# Nanobody edits against a Bacillales DUF3906 protein

The binder, a nanobody, covers a surface where a helix lies beside exposed strands of a DUF3906 family protein from Bacillales. The patch mixes aromatic and aliphatic side chains with charges of both signs. All structures and binding effects described here are computed predictions, not experimental findings.

Target sequence, possibly one domain of the protein: MSKQEELFLYRVQVKEETKGTMYIVVLAPSDEKAFAFAEQELERHMIVTPKVKEWLLLEKRRVHSGSGYVIDPTETE

Starting nanobody: DVQLVESGGGLVQAGGSLRLSCAASGFTFSDYDMYWGRQAPGKGREWVSGIFKNPRIKAYASSVKGRFTISRDNAKNTLYLQMNNLKPEDTALYYCVKADGDIGDWGEVDDDLVYWGQGTQVTVSS

The two are predicted to dock like this:
Amino acid sequence: MSKQEELFLYRVQVKEETKGTMYIVVLAPSDEKAFAFAEQELERHMIVTPKVKEWLLLEKRRVHSGSGYVIDPTETE
Amino acid sequence: DVQLVESGGGLVQAGGSLRLSCAASGFTFSDYDMYWGRQAPGKGREWVSGIFKNPRIKAYASSVKGRFTISRDNAKNTLYLQMNNLKPEDTALYYCVKADGDIGDWGEVDDDLVYWGQGTQVTVSS
Repeated sequence: MSKQEELFLYRVQVKEETKGTMYIVVLAPSDEKAFAFAEQELERHMIVTPKVKEWLLLEKRRVHSGSGYVIDPTETE
Repeated sequence: DVQLVESGGGLVQAGGSLRLSCAASGFTFSDYDMYWGRQAPGKGREWVSGIFKNPRIKAYASSVKGRFTISRDNAKNTLYLQMNNLKPEDTALYYCVKADGDIGDWGEVDDDLVYWGQGTQVTVSS
């Protein structure tokens, strides 16, 4: 029986050499796809090719009604 | 057959540091994401940190982020955990973990889908 694609919400912190720390949120059915999608989103965001020092997976959770994040701009890495 | 052998545990004062190692054999180490888990006395197992087959991608439990650093050396088939600024609540048996698939929240990973080492004891005194 074919399973419909379940989605997880991934929150990823990146440390980019020139822009510093950024946070990327993607929906993906697997870790491998999530990191690929996150890389694509960063590449769309930047005029030049990103130079990423480190990728941190901060959170992964199944998508359901009521899922959400608090984004606190005073947070540090 | 998969073998994971942890080492580097011990007794340390709060604020101190330890470096754990895990020697892996019986599989192609570079093809797998690797994790550290831990179990404190009388508590369930919890994940601590993960490093993906792309080693620039890492994960940390919120309780250890900024204090612990995971790394791997694929040439030596070895996983590491550098633990700094240790606290009494870090006292636990620490396990090297190999998973055959994605790990979601730790409550979603069945023990049958992961391989655990025997563990190395870390004891942090105040």

Numbering is sequential along each chain rather than by an antibody scheme. Every edit is in the binder, and each mutant is made from and compared with the working design, the best one so far.

## 1. F52L/D102E

F52L/D102E comes out behind the starting design in the prediction. In CDR2, Phe52 rests against target Asp31 and Phe35, while leucine reaches only Asp31. In CDR3, Asp102 hydrogen-bonds to the backbone of target Asp31. Glutamate trades that bond for contact with target Ser30 and a salt bridge to target Lys60, and binder Trp106 gains a backbone bond to the same lysine. Either edit could be responsible.

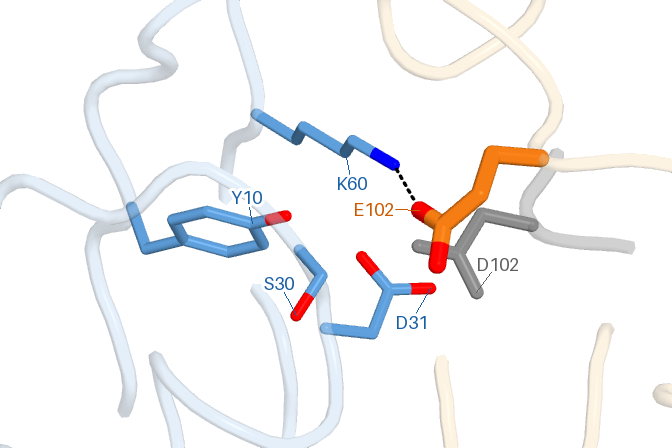
D102E near target Tyr10, Ser30, Asp31 and Lys60, with the old side chain gray, the new one orange and target residues blue. Only one of the repeated predictions is pictured each time, with dashes for its possible hydrogen bonds; a bond that most other predictions lack is treated as absent in the text.

## 2. D102P/E108Q

D102P/E108Q is predicted to be very harmful, and the binder can no longer be placed reliably. Proline removes the carboxylate beside target Asp31 and restricts the CDR3 backbone. Binder Glu108, in the same loop, has no lasting target contact to lose. That makes proline the likelier cause, though the pair does not isolate it.

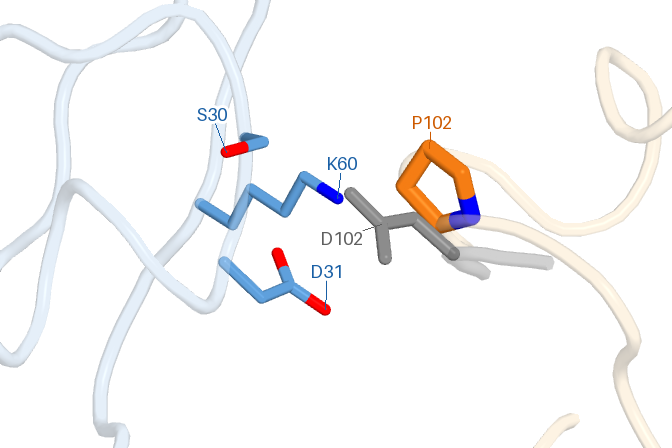
D102P with target Ser30, Asp31 and Lys60.

## 3. G107N

G107N is predicted to be harmless but brings no clear gain, so the working design stays. Neither glycine nor asparagine at this CDR3 position touches the target consistently. A hydrogen bond appears elsewhere, from binder Lys65 to target Gln13, with no evident benefit.

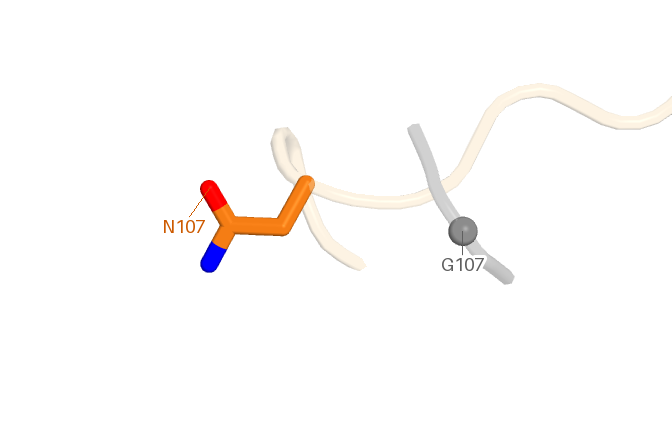
G107N, with the old binder laid onto the new pose and no target residue close enough to draw.

## 4. R56Y/A59N

R56Y/A59N is inferior by the score. Arg56 in CDR2 hydrogen-bonds to the backbone of target Val52 and pairs its own backbone with that of target Trp55. Tyrosine keeps only the pairing. Binder Asn59 sits more closely against target Leu57 than alanine does, and binder Lys65 again reaches target Gln13. Losing the arginine's bond may outweigh these gains, but the edits are not separated.

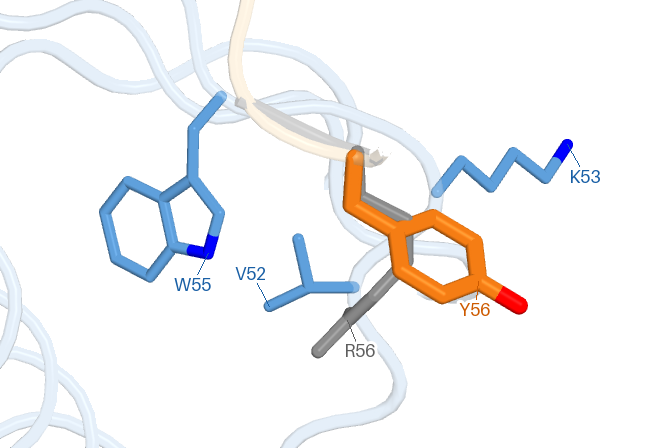
R56Y beside target Val52, Lys53 and Trp55.

## 5. F52E

F52E comes out far behind in the prediction, with no dependable binding arrangement. The edit replaces a ring lying against target Asp31 and Phe35 with a carboxylate. Lost aromatic contact and repulsion from the aspartate are both plausible costs.

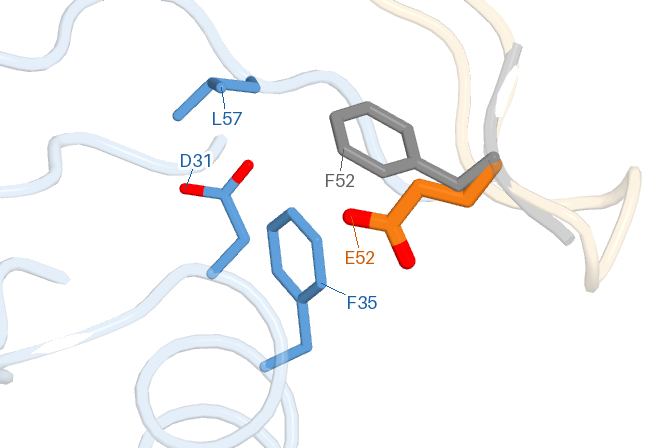
F52E laid onto the earlier design's pose, with target Asp31, Phe35 and Leu57.

## 6. F52Y/G104D

F52Y/G104D is superior by the score and becomes the working design. Tyr52 keeps the ring contacts with target Asp31 and Phe35, and its hydroxyl allows a new hydrogen bond to Asp31. In CDR3, Gly104 only grazes target Lys60, whereas aspartate lies against target Phe8 and forms salt bridges with target Lys60 and Arg62. Both edits complement their surroundings, so neither can take sole credit.

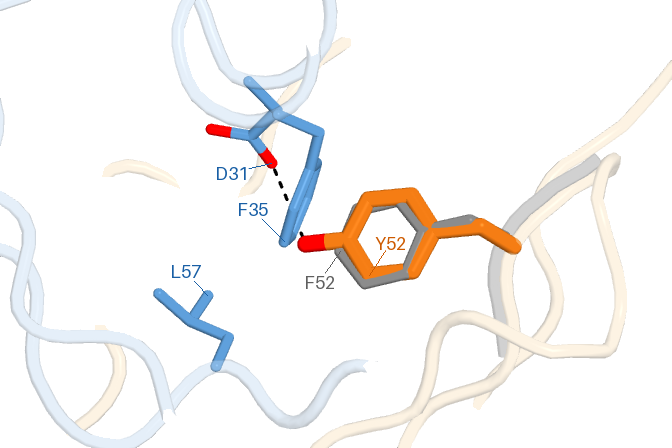
F52Y with target Asp31, Phe35 and Leu57.

## 7. R56P

R56P is predicted to be harmful. Proline has no backbone NH to donate, and this position loses its bonds to target Val52 and Trp55, barely reaching the latter. The binder shifts, bringing its Pro55 against target Glu39 and Trp55 and its Ile57 against target Leu57. Meanwhile binder Lys65 leaves target Leu58, and binder Asp102 and Ile103 lose their hydrogen bonds to the target. The CDR2 backbone pairing probably helps position the whole nanobody.

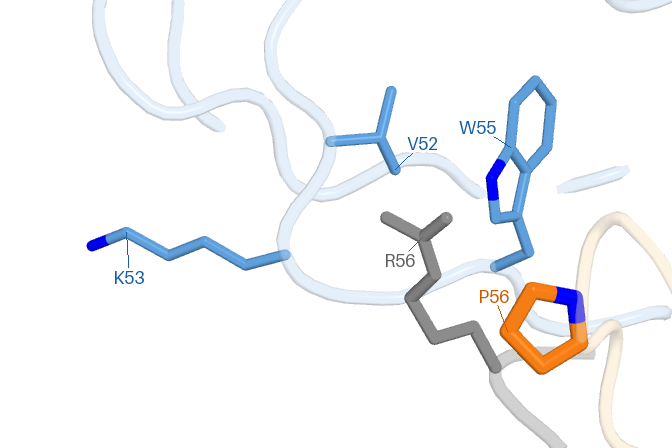
R56P near target Val52, Lys53 and Trp55.

## 8. D102T

By the score, D102T is far inferior, and the model finds no convincing placement. Binder Asp102 sits near the like charge of target Asp31, so a neutral residue might seem a relief. However, it also hydrogen-bonds to that residue's backbone, and branched threonine is presumably a poor substitute for the carboxylate there.

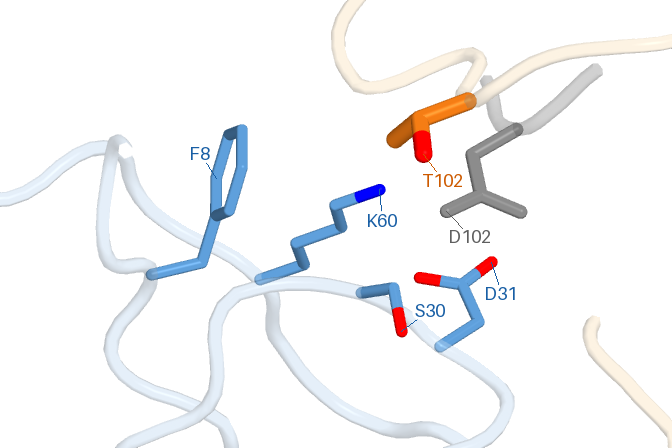
D102T among target Phe8, Ser30, Asp31 and Lys60.

## 9. I103Y

In the prediction, I103Y comes out far behind. The backbone of CDR3 Ile103 hydrogen-bonds to target Lys60, but tyrosine makes no stable contact, and binder Asp104 loses touch with target Phe8. Binder Arg56 gains contact with target Lys53, while binder Lys58 and Asp102 gain salt bridges to target Glu54 and Lys60, respectively. The larger ring may distort the loop, though the contacts alone do not explain so large a drop.

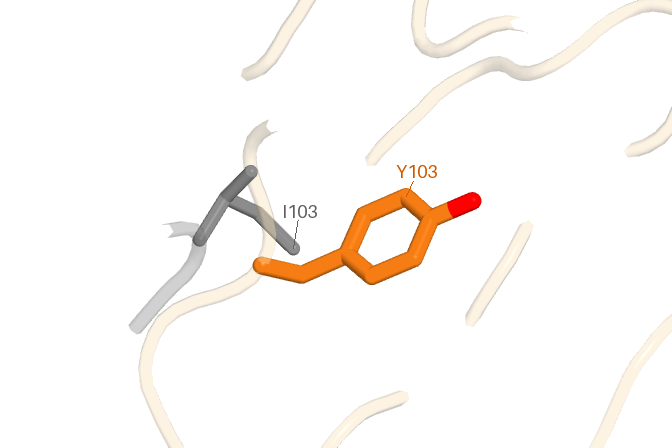
I103Y, with no target residue near enough to be drawn.

## 10. I57Y

I57Y is predicted to be helpful and joins Tyr52 and Asp104 in the working design. Ile57 in CDR2 rests on target Phe35 and Trp55. Tyrosine keeps these contacts and extends to target Glu39, hydrogen-bonding with it. Binder Lys58 also gains a salt bridge to target Glu54, and binder Tyr60 a backbone bond to target Leu57. An aromatic ring with a polar tip seems well matched to an aromatic patch edged by an acid.

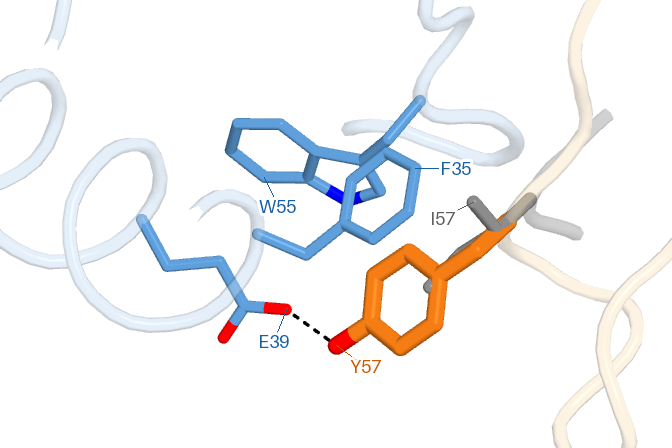
I57Y against target Phe35, Glu39 and Trp55.

## 11. Y52A/I103P

Y52A/I103P is far inferior by the score and leaves the binder's position uncertain. Alanine removes the ring and hydroxyl that meet target Phe35 and Asp31. Binder Ile103 now only brushes target Lys60, but proline could still reshape CDR3. Either change might account for the result.

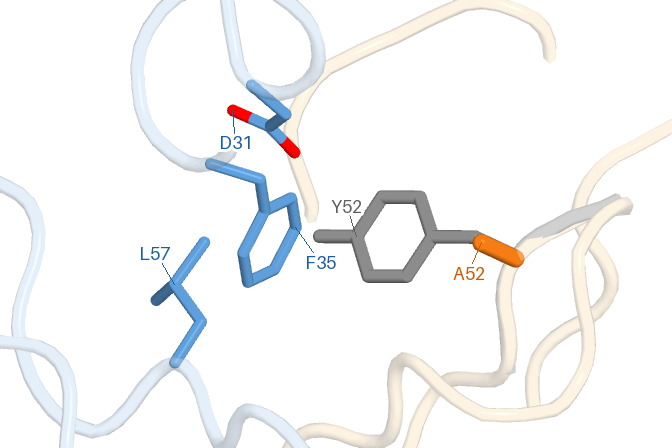
Y52A laid onto the earlier design's pose, near target Asp31, Phe35 and Leu57.

## 12. D102R/D104E

D102R/D104E comes out behind in the prediction. In the working design, Asp102 both bonds to the backbone of target Asp31 and forms a salt bridge with target Lys60. Arginine makes no persistent contact, despite being opposite in charge to Asp31. Binder Glu104 keeps target Phe8 and Lys60 but loses the bridge to target Arg62. The shorter acids appear to fit better, although their contributions are not separated.

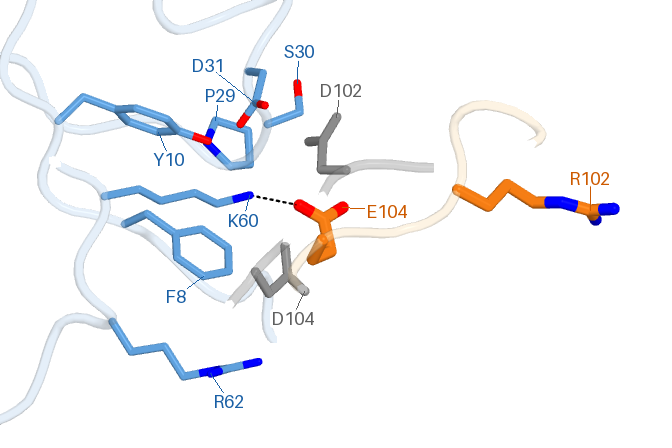
D102R/D104E with target Phe8, Ser30, Asp31, Lys60 and Arg62.

## 13. Y57T

Y57T is predicted to be strongly harmful. Threonine still touches target Phe35 and Trp55 but does not reach target Glu39. Binder Lys58 sits less closely against target Glu54, and hydrogen bonds disappear from binder Tyr60 to target Leu57 and from binder Lys65 to target Gln13. A hydroxyl alone seems insufficient without the ring's bulk and reach.

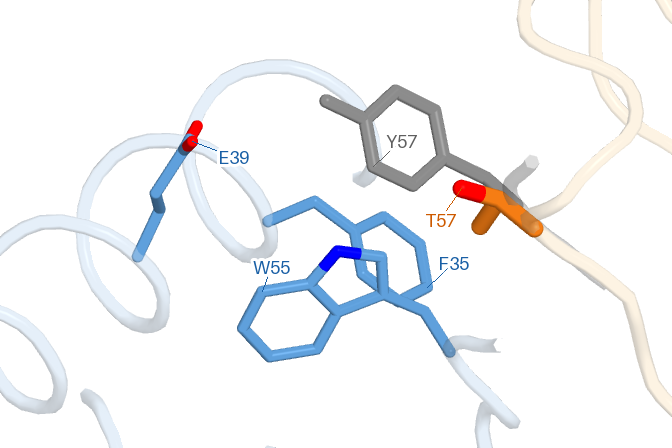
Y57T with target Phe35, Glu39 and Trp55.

## 14. K58D

K58D comes out far behind in the prediction, and no trustworthy complex emerges. Lys58 in CDR2 forms a salt bridge with target Glu54 while its backbone pairs with target Trp55 and Leu57. Aspartate puts a negative charge beside that glutamate, which probably unsettles the pairing too.

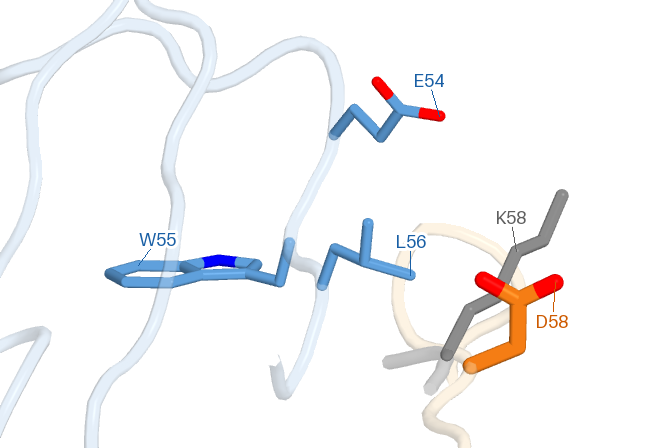
K58D beside target Glu54, Trp55 and Leu56.

## 15. Y35I

Y35I is inferior by the score. Tyr35 in CDR1 makes only slight contact with target Asp31, and isoleucine makes none that lasts. Further away, binder Lys58 loosens against target Glu54, binder Tyr60 loses its backbone bond to target Leu57, and binder Asp104 no longer sits near the like charge of target Glu6. Tyr35 may act indirectly by supporting the binding loops.

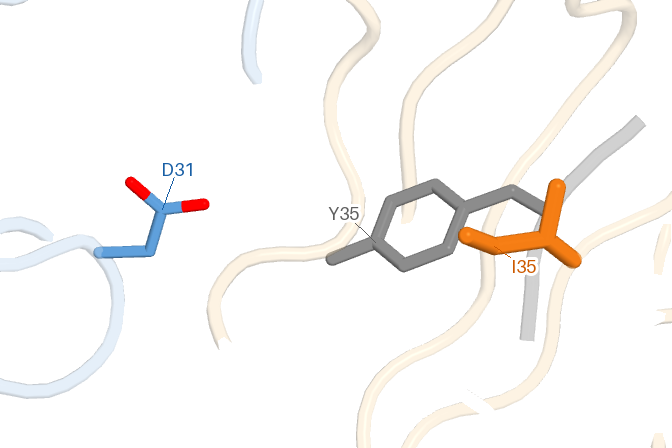
Y35I near target Asp31.

## 16. Y52V/D104E

The pair Y52V/D104E is predicted to be very harmful, with no reliable fit to the target. Valine lacks the ring and hydroxyl that engage target Phe35 and Asp31, while glutamate lengthens the acid facing target Lys60 and Arg62. Mutant 12 also carries D104E and still settles on the target, which points toward valine without isolating it.

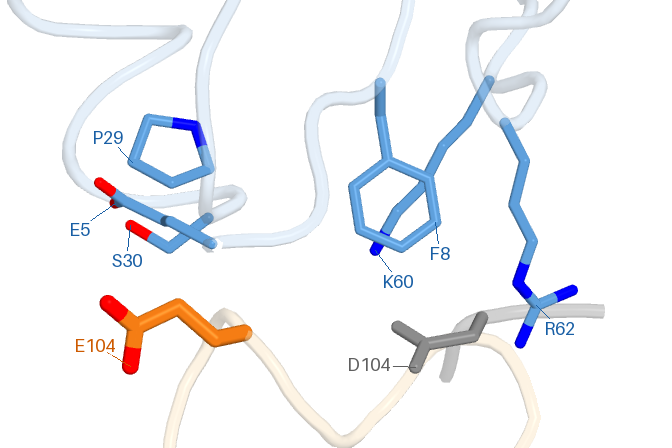
D104E laid onto the earlier design's pose, with target Phe8, Lys60 and Arg62.

## 17. D102S/D104A

D102S/D104A comes out behind in the prediction. Binder Ser102 holds no steady contact, and Ala104 only skims target Lys60. The CDR3 salt bridges, the bond to target Asp31 and the contact with target Phe8 are gone, and new contact between binder Lys58 and target Leu56 does not compensate. The contacts leave unexplained why this loss is milder than that of D102T on an earlier working design.

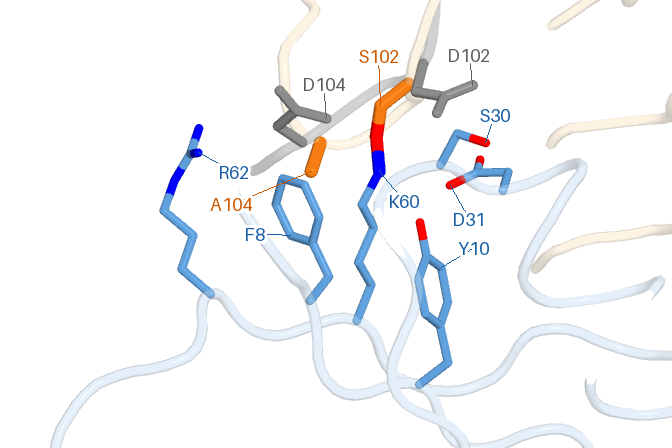
D102S/D104A with target Phe8, Ser30, Asp31, Lys60 and Arg62.

## Overall result and what the target favors

The best design is mutant 10, carrying F52Y/I57Y/G104D. It is far superior to the start by the score, and its interface is predicted with moderate confidence.

Final sequence: DVQLVESGGGLVQAGGSLRLSCAASGFTFSDYDMYWGRQAPGKGREWVSGIYKNPRYKAYASSVKGRFTISRDNAKNTLYLQMNNLKPEDTALYYCVKADGDIDDWGEVDDDLVYWGQGTQVTVSS

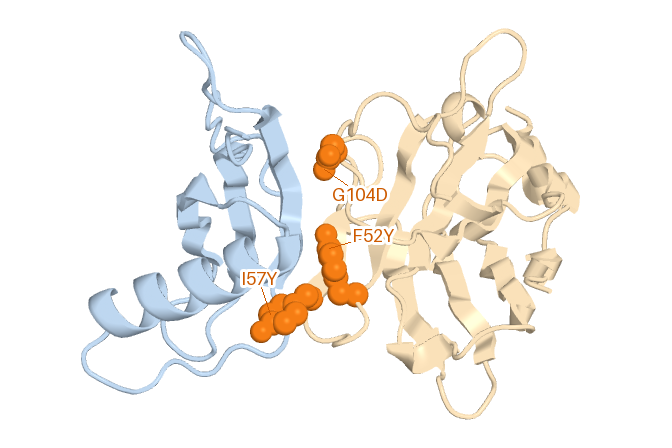
The final complex, with the target pale blue, the binder pale orange and side chains that differ from the start as orange spheres.

The predictions favor tyrosines at binder positions 52 and 57. Both rings meet target Phe35, with Tyr52 hydrogen-bonding to target Asp31 and Tyr57 to target Glu39 while also covering target Trp55. Beside them, the binder backbone at 56, 58 and 60 pairs with the target strand at Trp55 and Leu57. Positive side chains suit this stretch: in the final model, binder Arg56 forms a salt bridge with target Glu39, and binder Lys58 with target Glu54.

In CDR3, the predictions favor short acids: Asp102 at the backbone of target Asp31 and near target Lys60, and Asp104 against target Phe8, Lys60 and Arg62. Binder Tyr35 and Ile103 seem worth keeping despite little direct contact. The models argue against small or acidic residues at 52, proline at 56, threonine at 57, a charge reversal at 58, tyrosine at 103, and replacing Asp102 merely because it lies near another acid.